Side-chain swaps in a nanobody against CheW

The target is the chemotaxis protein CheW from Myxococcia: MSAFRQLCSFRVGDHLFGLDIERVQEILLPPPLTRVPGAPPEVAGLLNLRGQIVPAIDLRRRLDLPDGTAPADAPHVVLRGDDGAVSLRVDAIGDIIPFEQSDLAPLPDNLRGPLRSLLLGVHALPDRLLLVLSADAVVDGLAPTSSASASPSFPVISQESR

The starting binder is a nanobody: EVQLLESGGGEVQPGGSLRLSCAASGFSVSSYSMSWYRQAPGKQREWVSTIFGNGSTIYAESVKGRFTISRDNAKNTLYLQMSSLRAEDTAVYYCATGHKSSHNGFILTPDYWGQGTLVTVKP

Here is the predicted structure of the unmutated complex.
């Protein structure tokens, strides 16, 4: 861990999220998506990124946030991973936020549902909280994986597991 | 070889305006996403704005509504029009590009950087 880290921030609904900028491969304008019949509701479709097929995730639904419509110009945050890239559809790109591990505060007690298992913690900003996502947890079970080993579609890697 | 040269920095009063330029060579500015970054003294470099190959633009929240990114394909030059400048905008401004990216994508950690141009917003 370096002395300083940066978060790529973005908005979904009324919430500001961030994740490790080193996990971000690139930012995309809204790409054409191919629908995947029978896919979980959080899967918005597939996109073709320079010849590679990348699943696109509706982050609002992945986080189980209140219903809403993504803007027509909703950008994508493409995450790199060992098992391939995964694209997150978000409402807007925010600032790059300086961050150190000591800035990470525990999740509020009243946070519930899938959102709780997808967060590493919160970071206080002068005018709001930034919700720090686990990039690994968000993409778990959604990226292409090898056929040699099957994990649960959403393994719980939780700070709450004691 | 890809080369980027920023100019147009200087001292300005709060509320003032400046236009920064970035002359590019070794590639066409219309073929790749181009970005501005800035680094204030003692701070990490931060992303400011990007213009995509197709001409669409996006901005960091801290500059949205005050800064405008644009380009002139005939001069192979990227611009940043800054207005309503504030003390927190004081920084060295860099233009940057990742290697070949699609018309509709950009890389937040670009490979090619200019030397930078200093903008100072004075009281």
């Amino acid at each position: 861990m370096s002395a300083f880290r940066q978060l790529c921030s973005f908005r979904v609904g009324d919430h500001l999220f961030g994740l490790d900028i080193e996990r971000v491969q690139e930012i995309l304008l809204p790409p054409p998506l191919t629908r995947v019949p029978g896919a979980p509701p959080e899967v918005a479709g597939l996109l073709n990124l320079r010849g590679q097929i990348v699943p696109a995730i509706d982050l609002r639904r992945r986080l189980d946030l209140p219903d809403g419509t993504a803007p027509a110009d909703a950008p994508h945050v493409v995450l790199r991973g060992d098992d391939g890239a995964v694209s997150l559809r978000v409402d807007a790109i925010g600032d790059i936020i300086p961050f150190e591990q000591s800035d990470l505060a525990p999740l509020p007690d009243n946070l519930r549902g899938p959102l709780r298992s997808l967060l590493l913690g919160v970071h206080a900003l002068p005018d709001r909280l930034l919700l720090v996502l686990s990039a690994d947890a968000v993409v778990d079970g959604l990226a292409p994986t090898s056929s040699a080993s099957a994990s649960p579609s959403f393994p719980v890697i939780s700070q709450e597991s004691r | 070889e890809v080369q980027l040269l920023e100019s147009g920095g200087g001292e300005v009063q709060p509320g003032g305006s400046l236009r920064l330029s970035c002359a590019a060579s070794g590639f066409s500015v219309s073929s790749y996403s181009m970005s501005w970054y800035r680094q204030a003294p003692g701070k990490q470099r931060e992303w400011v704005s990007t213009i995509f190959g197709n001409g669409s633009t996006i901005y960091a929240e801290s500059v949205k509504g005050r800064f405008t990114i644009s380009r002139d394909n005939a001069k192979n030059t990227l611009y940043l029009q800054m207005s309503s400048l504030r003390a927190e905008d004081t920084a060295v401004y860099y233009c940057a590009t990742g290697h070949k990216s699609s018309h509709n994508g950009f890389i937040l950690t670009p490979d090619y950087w200019g030397q930078g141009t200093l903008v100072t917003v004075k009281p």

Every structure and outcome here is a computational prediction, and none comes from an experiment. Residues are numbered sequentially along each chain, without an antibody numbering scheme.

The site on CheW is mostly strands and loops. The binder's CDR3 loop makes backbone hydrogen bonds with target Ile27 and Leu29, and its CDR2 loop also meets Leu29. The binder's framework reaches target Gln6 and the stretch from Ile93 to Ile96. Each round changes the running best, which at first is the starting binder.

Is the pairing of Asn54→Leu with Leu108→Asn bad news for binding? Yes, the prediction is far worse. Binder Asn54, in CDR2, only grazes target Leu29, but Leu108, in CDR3, nestles among target Cys8, Ile21, Val24 and Ile27. The variant has no reliable pose, so its contacts are unknown. A polar amide in that greasy patch is the likely problem, though the two swaps are not tested apart. Neither is kept.

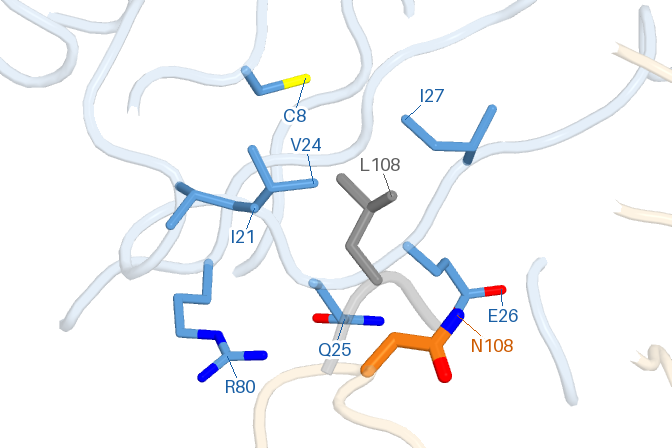
Leu108→Asn is laid onto the earlier pose, with the old side chain gray, the new one orange, and target residues including Cys8, Ile21, Val24 and Ile27 blue. These views use one predicted model apiece and draw its polar contacts as dashes; some don't hold up in repeat predictions, and the text doesn't count them.

Does the Ile107→Tyr variant hold on to the target more tightly? Seemingly yes, as its predicted binding improves. At this CDR3 position, isoleucine only brushes target Gln25 and Glu26, whereas tyrosine rests against Glu26. The broad ring probably supplies a surface that the shorter, branched side chain cannot, and its hydroxyl suits polar surroundings. This variant becomes the running best.

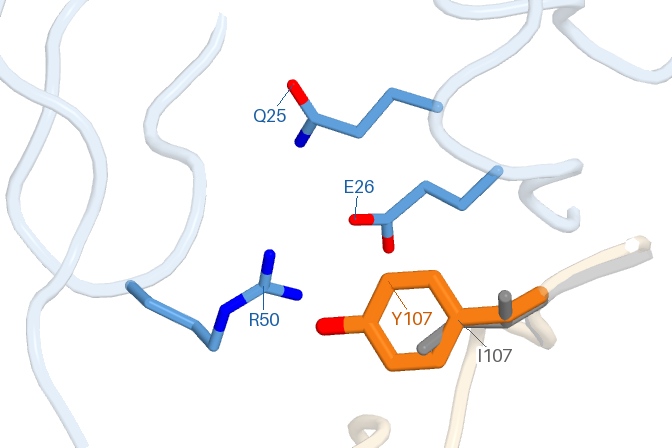
Ile107→Tyr is shown with target Gln25, Glu26 and Arg50.

Would you say that Asn54→Ser with Ile58→Val hurts or helps binding? It hurts badly in the prediction. Both CDR2 residues start with only faint contacts, Asn54 with target Leu29 and Ile58 with target Ile27, yet the variant cannot be placed on CheW with confidence. Such light contacts do not explain so large a loss. Both swaps are dropped.

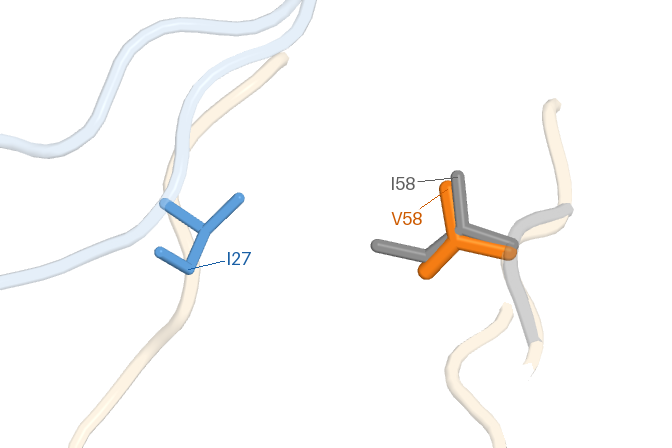
Ile58→Val is laid onto the earlier pose beside target Ile27.

May I ask whether Phe52→Leu with Phe106→Leu is bad news for binding? Yes, it is predicted to be very bad news. Binder Phe52 leans on target Leu29, while Phe106 lies against target Ile27 and shares a backbone hydrogen bond with it. With leucines, no dependable pose emerges. Leucine is still hydrophobic, so the size or flatness of at least one ring appears to matter. Both phenylalanines stay.

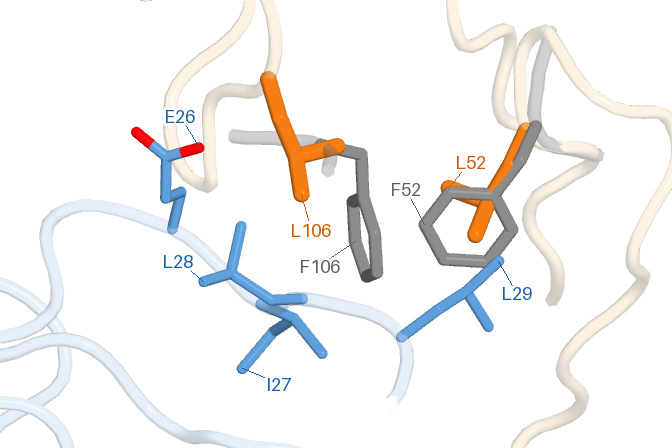
Phe52→Leu and Phe106→Leu are laid onto the earlier pose near target Glu26 through Leu29.

Does the variant with Lys100→Asp and Asn104→Asp grip the target more tightly? Seemingly not; its predicted grip stays similar. Binder position 100, in CDR3, has no lasting target contact with either side chain. Position 104 keeps its hydrogen bond to target Leu29, which makes sense for a bond between backbone atoms. Elsewhere, binder Trp47 loses its contact with target Ile96. The running best is unchanged.

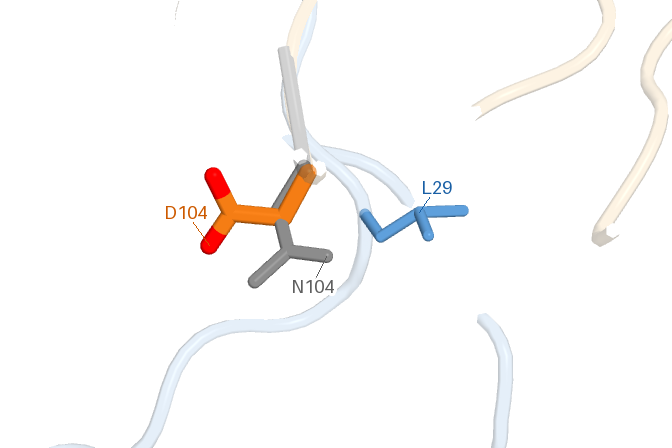
Asn104→Asp is shown with target Leu29.

Does combining Phe52→Lys with Lys100→Trp hurt or help? It hurts predicted binding severely. The first swap replaces the ring on target Leu29 with a flexible, charged chain, and the second adds bulk where the binder has no steady contact. The variant finds no convincing pose. Lysine is plausibly a poor partner for the target's leucine, but the tryptophan may contribute too. Neither is carried forward.

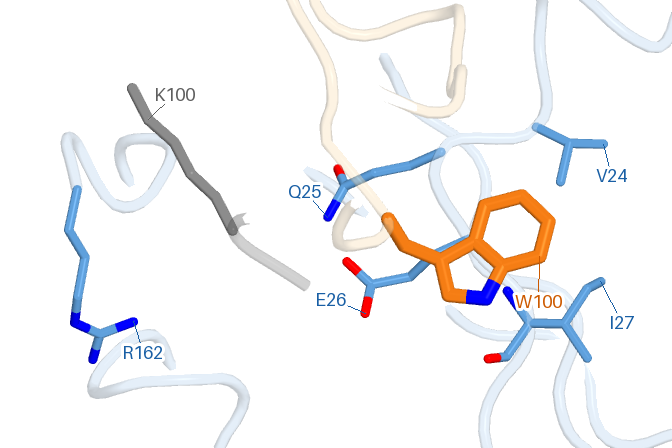
Lys100→Trp is laid onto the earlier pose near target Val24 through Ile27.

Is Asn104→Asp together with Phe106→Tyr bad news for binding? Yes, the computed result is far worse. These binder positions hold CDR3 to the backbone of target Leu29 and Ile27, and after the swaps the pose is uncertain. Since Asp104 is tolerated alongside Asp100, suspicion falls on the tyrosine, although this round alone cannot settle it. The pair is set aside.

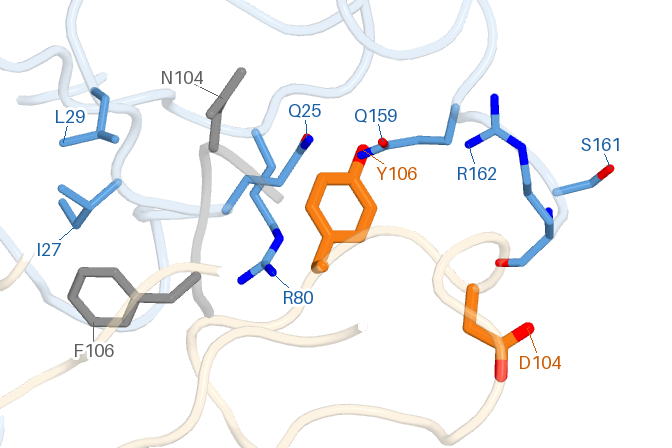
Asn104→Asp and Phe106→Tyr are laid onto the earlier pose near target Gln25, Ile27 and Leu29.

Does the Phe106→Ser variant hold CheW more tightly? Seemingly not; its modelled grip loosens sharply. Serine could in principle make the same backbone bond to target Ile27, but it is too small and polar to replace the ring's packing there, and no trustworthy pose results. The side chain thus seems to matter in its own right, and the binder keeps Phe106.

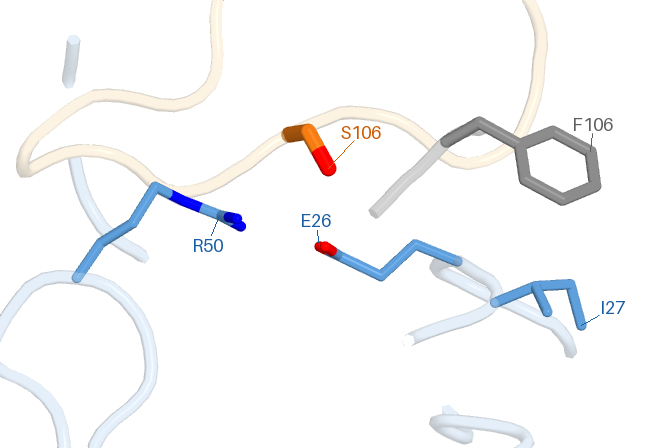
Phe106→Ser is laid onto the earlier pose near target Glu26, Ile27 and Arg50.

Can you say whether Phe106→Tyr alone hurts or helps? It hurts, and the predicted loss is large. Tyrosine adds only a hydroxyl to the ring that sits on target Ile27, yet the binder no longer docks convincingly. The hydroxyl may lack room, or be buried without a hydrogen-bond partner. This swap is enough to account for the earlier loss with Asp104, and it is discarded.

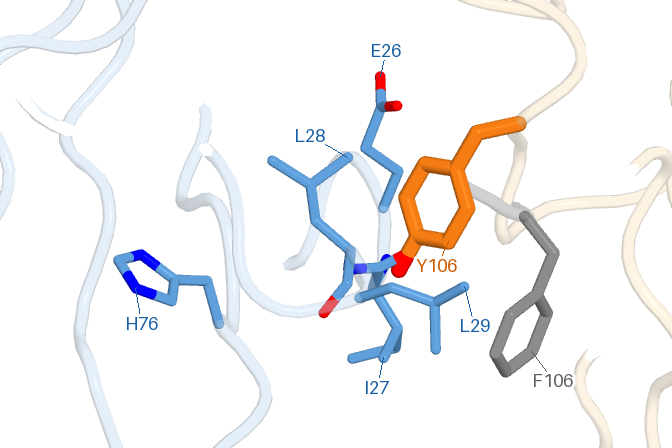
Phe106→Tyr is laid onto the earlier pose near target Glu26 through Leu29 and His76.

May I ask whether Ser56→Ile is bad news for binding? Yes, predicted binding is far poorer. In the running best, this small CDR2 residue sits against target Leu29. Isoleucine might look like a natural partner for leucine, but the variant has no reliable pose. Its branched bulk may crowd the contact or distort the loop, so Ser56 stays.

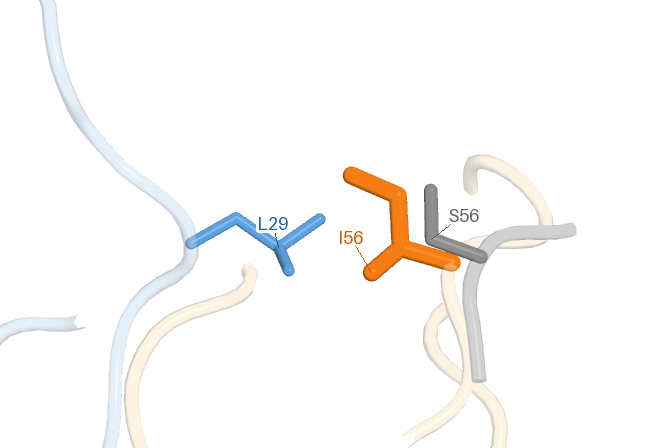
Ser56→Ile is laid onto the earlier pose beside target Leu29.

Does the variant with Ile58→Leu and Lys100→Asp hold on more tightly? Seemingly yes; the computed grip is firmer. Where binder Ile58 only skims target Ile27, Leu58 packs against target Leu29. Binder Asp100 now lightly touches target Arg50, and binder Tyr107 gains a hydrogen bond to that arginine, although binder Trp47 again loses target Ile96.

Leucine branches farther from the backbone than isoleucine, which may improve the fit, and aspartate should suit a nearby arginine better than lysine does. Asp100 brings no gain when paired with Asp104, which hints at a role for Leu58, but neither swap is isolated. Both enter the running best.

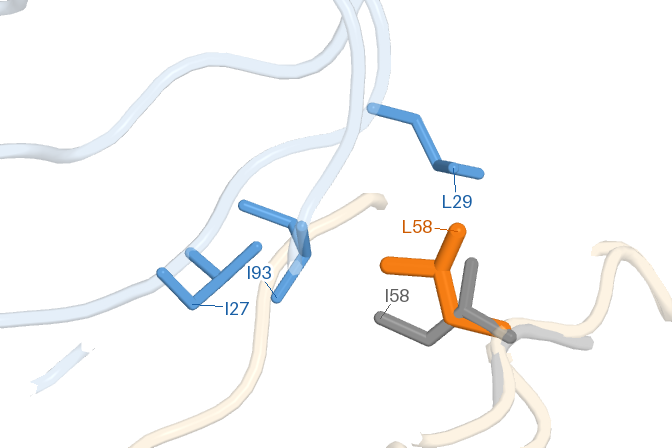
Ile58→Leu is shown with target Ile27, Leu29 and Ile93.

Does Asp100→Tyr with Ser101→Phe hurt or help? It hurts greatly, according to the prediction. Both small CDR3 residues lie just within reach of target Arg50, and with two aromatic rings in their place the binder's position becomes uncertain. Crowding or the loss of the negative charge could be responsible. Neither swap is kept.

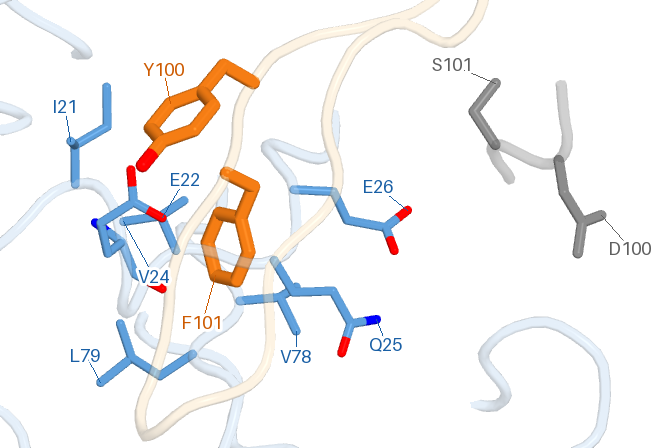
Asp100→Tyr and Ser101→Phe are laid onto the earlier pose near target Ile21, Glu22 and Val24 through Glu26.

Is Tyr107→Glu bad news for binding? Yes, the modelled outcome is much worse. Glutamate trades the tyrosine's hydrogen bond to target Arg50 for a salt bridge, and binder Trp47 regains target Ile96. However, the new side chain also lies against target Glu26, bringing two negative charges together. That repulsion, perhaps with the loss of the ring, seems to outweigh the gains. Tyr107 remains.

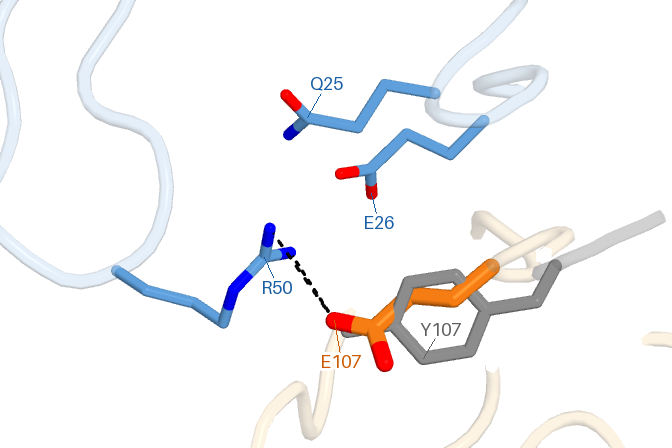
Tyr107→Glu is shown with target Gln25, Glu26 and Arg50.

Does the variant with Gly98→Asn and His103→Pro cling more tightly? Seemingly yes, with better predicted binding. Neither CDR3 position makes steady contact with CheW before or after. Nearby, binder Asn104 gains a further hydrogen bond to the backbone of target Leu29 while giving up its packing on that residue. Removing a glycine and adding a proline both restrict a backbone, so the loop may be better held in shape, but this is an inference and neither swap can take the credit alone. Both join the running best.

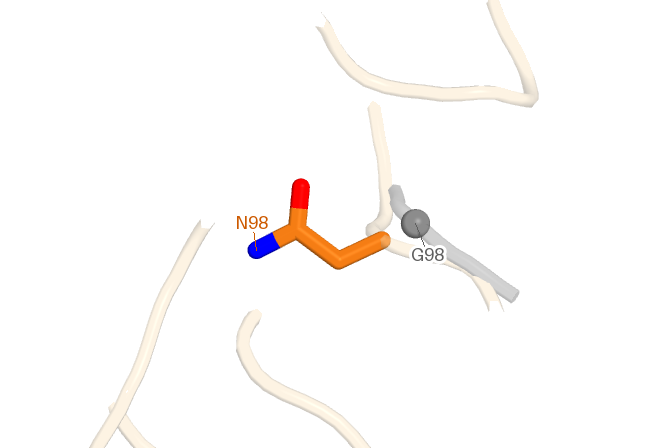
Gly98→Asn is shown, with no target residue close enough to be drawn.

Would you say that Ser56→Gly with Tyr107→Trp hurts or helps? It hurts predicted binding by a wide margin. Binder position 56 just grazes target Leu29 both before and after. Trp107 still rests on target Glu26 but lacks the hydrogen bond to target Arg50.

The whole pose also shifts. Binder Glu61 leaves target Gly94 for Ala92 and a salt bridge with target Arg11, and binder Lys64 pairs with target Asp73. Meanwhile target Gln6 loses its packing with binder Gln44 and its hydrogen bond to the backbone of binder Arg45. The new salt bridges apparently do not repay these losses. Either swap could drive the shift, and both are dropped.

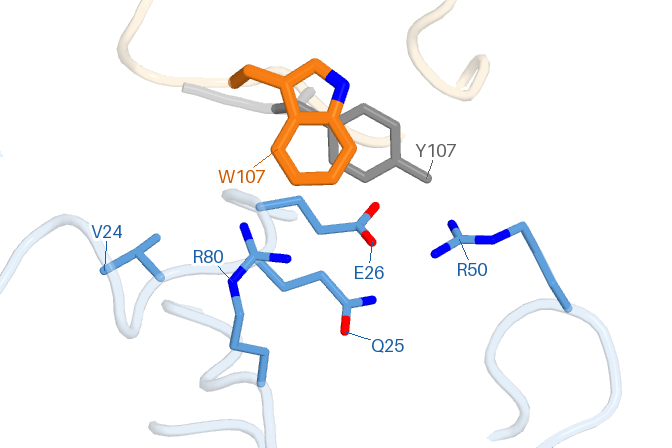
Tyr107→Trp is shown with target Val24, Gln25, Glu26, Arg50 and Arg80.

Is Asn54→Gly with Leu58→Lys bad news for binding? Yes, the prediction falls steeply. Binder Asn54 has no lasting target contact at this stage, while Leu58 sits on target Leu29, and the variant cannot be placed reliably. Lysine probably spoils that hydrophobic contact, and glycine may also loosen CDR2. The running best stands.

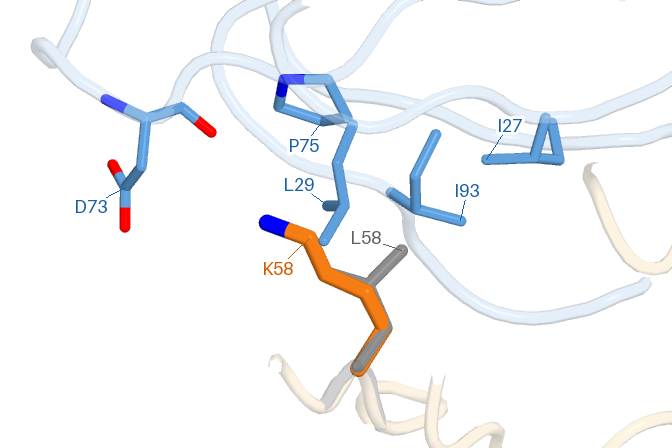
Leu58→Lys is laid onto the earlier pose near target Ile27, Leu29, Asp73, Pro75 and Ile93.

The best design overall carries Ile58→Leu, Gly98→Asn, Lys100→Asp, His103→Pro and Ile107→Tyr. It is predicted to bind far better than the start, and its interface is modelled with confidence.

Its sequence is: EVQLLESGGGEVQPGGSLRLSCAASGFSVSSYSMSWYRQAPGKQREWVSTIFGNGSTLYAESVKGRFTISRDNAKNTLYLQMSSLRAEDTAVYYCATNHDSSPNGFYLTPDYWGQGTLVTVKP

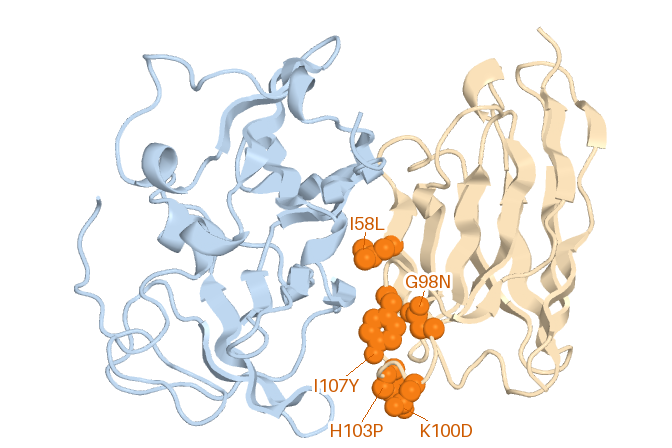
The final complex is shown with the target pale blue, the binder pale orange, and the side chains that differ from the start as orange spheres.

The predictions favor a binder that covers CheW's hydrophobic residues with closely fitting nonpolar side chains. Binder Phe106 lies on target Ile27, binder Leu108 sits among target Cys8, Ile21, Val24, Ile27 and Ile96, and binder Phe52 and Leu58 share target Leu29. The evidence is most direct for Phe106, since the others change only in pairs. Backbone hydrogen bonds from binder positions 104 and 106 align CDR3 with the target. The framework adds contacts that no swap tests: Gln44 and Arg45 with target Gln6, Trp47 with target Ile93, and Glu61 and Ser62 with target Asp95.

At the polar edge, the predictions favor tyrosine at binder position 107, where it can both rest on target Glu26 and hydrogen-bond to target Arg50. They also favor small polar residues at 100 and 101, serine at 56, and the pair Asn98 and Pro103 within CDR3. They disfavor serine or tyrosine at 106, isoleucine at 56 and a negative charge at 107. On the weaker evidence of paired swaps, they also argue against lysine at 52 or 58, a polar residue at 108, and bulky rings at 100 and 101.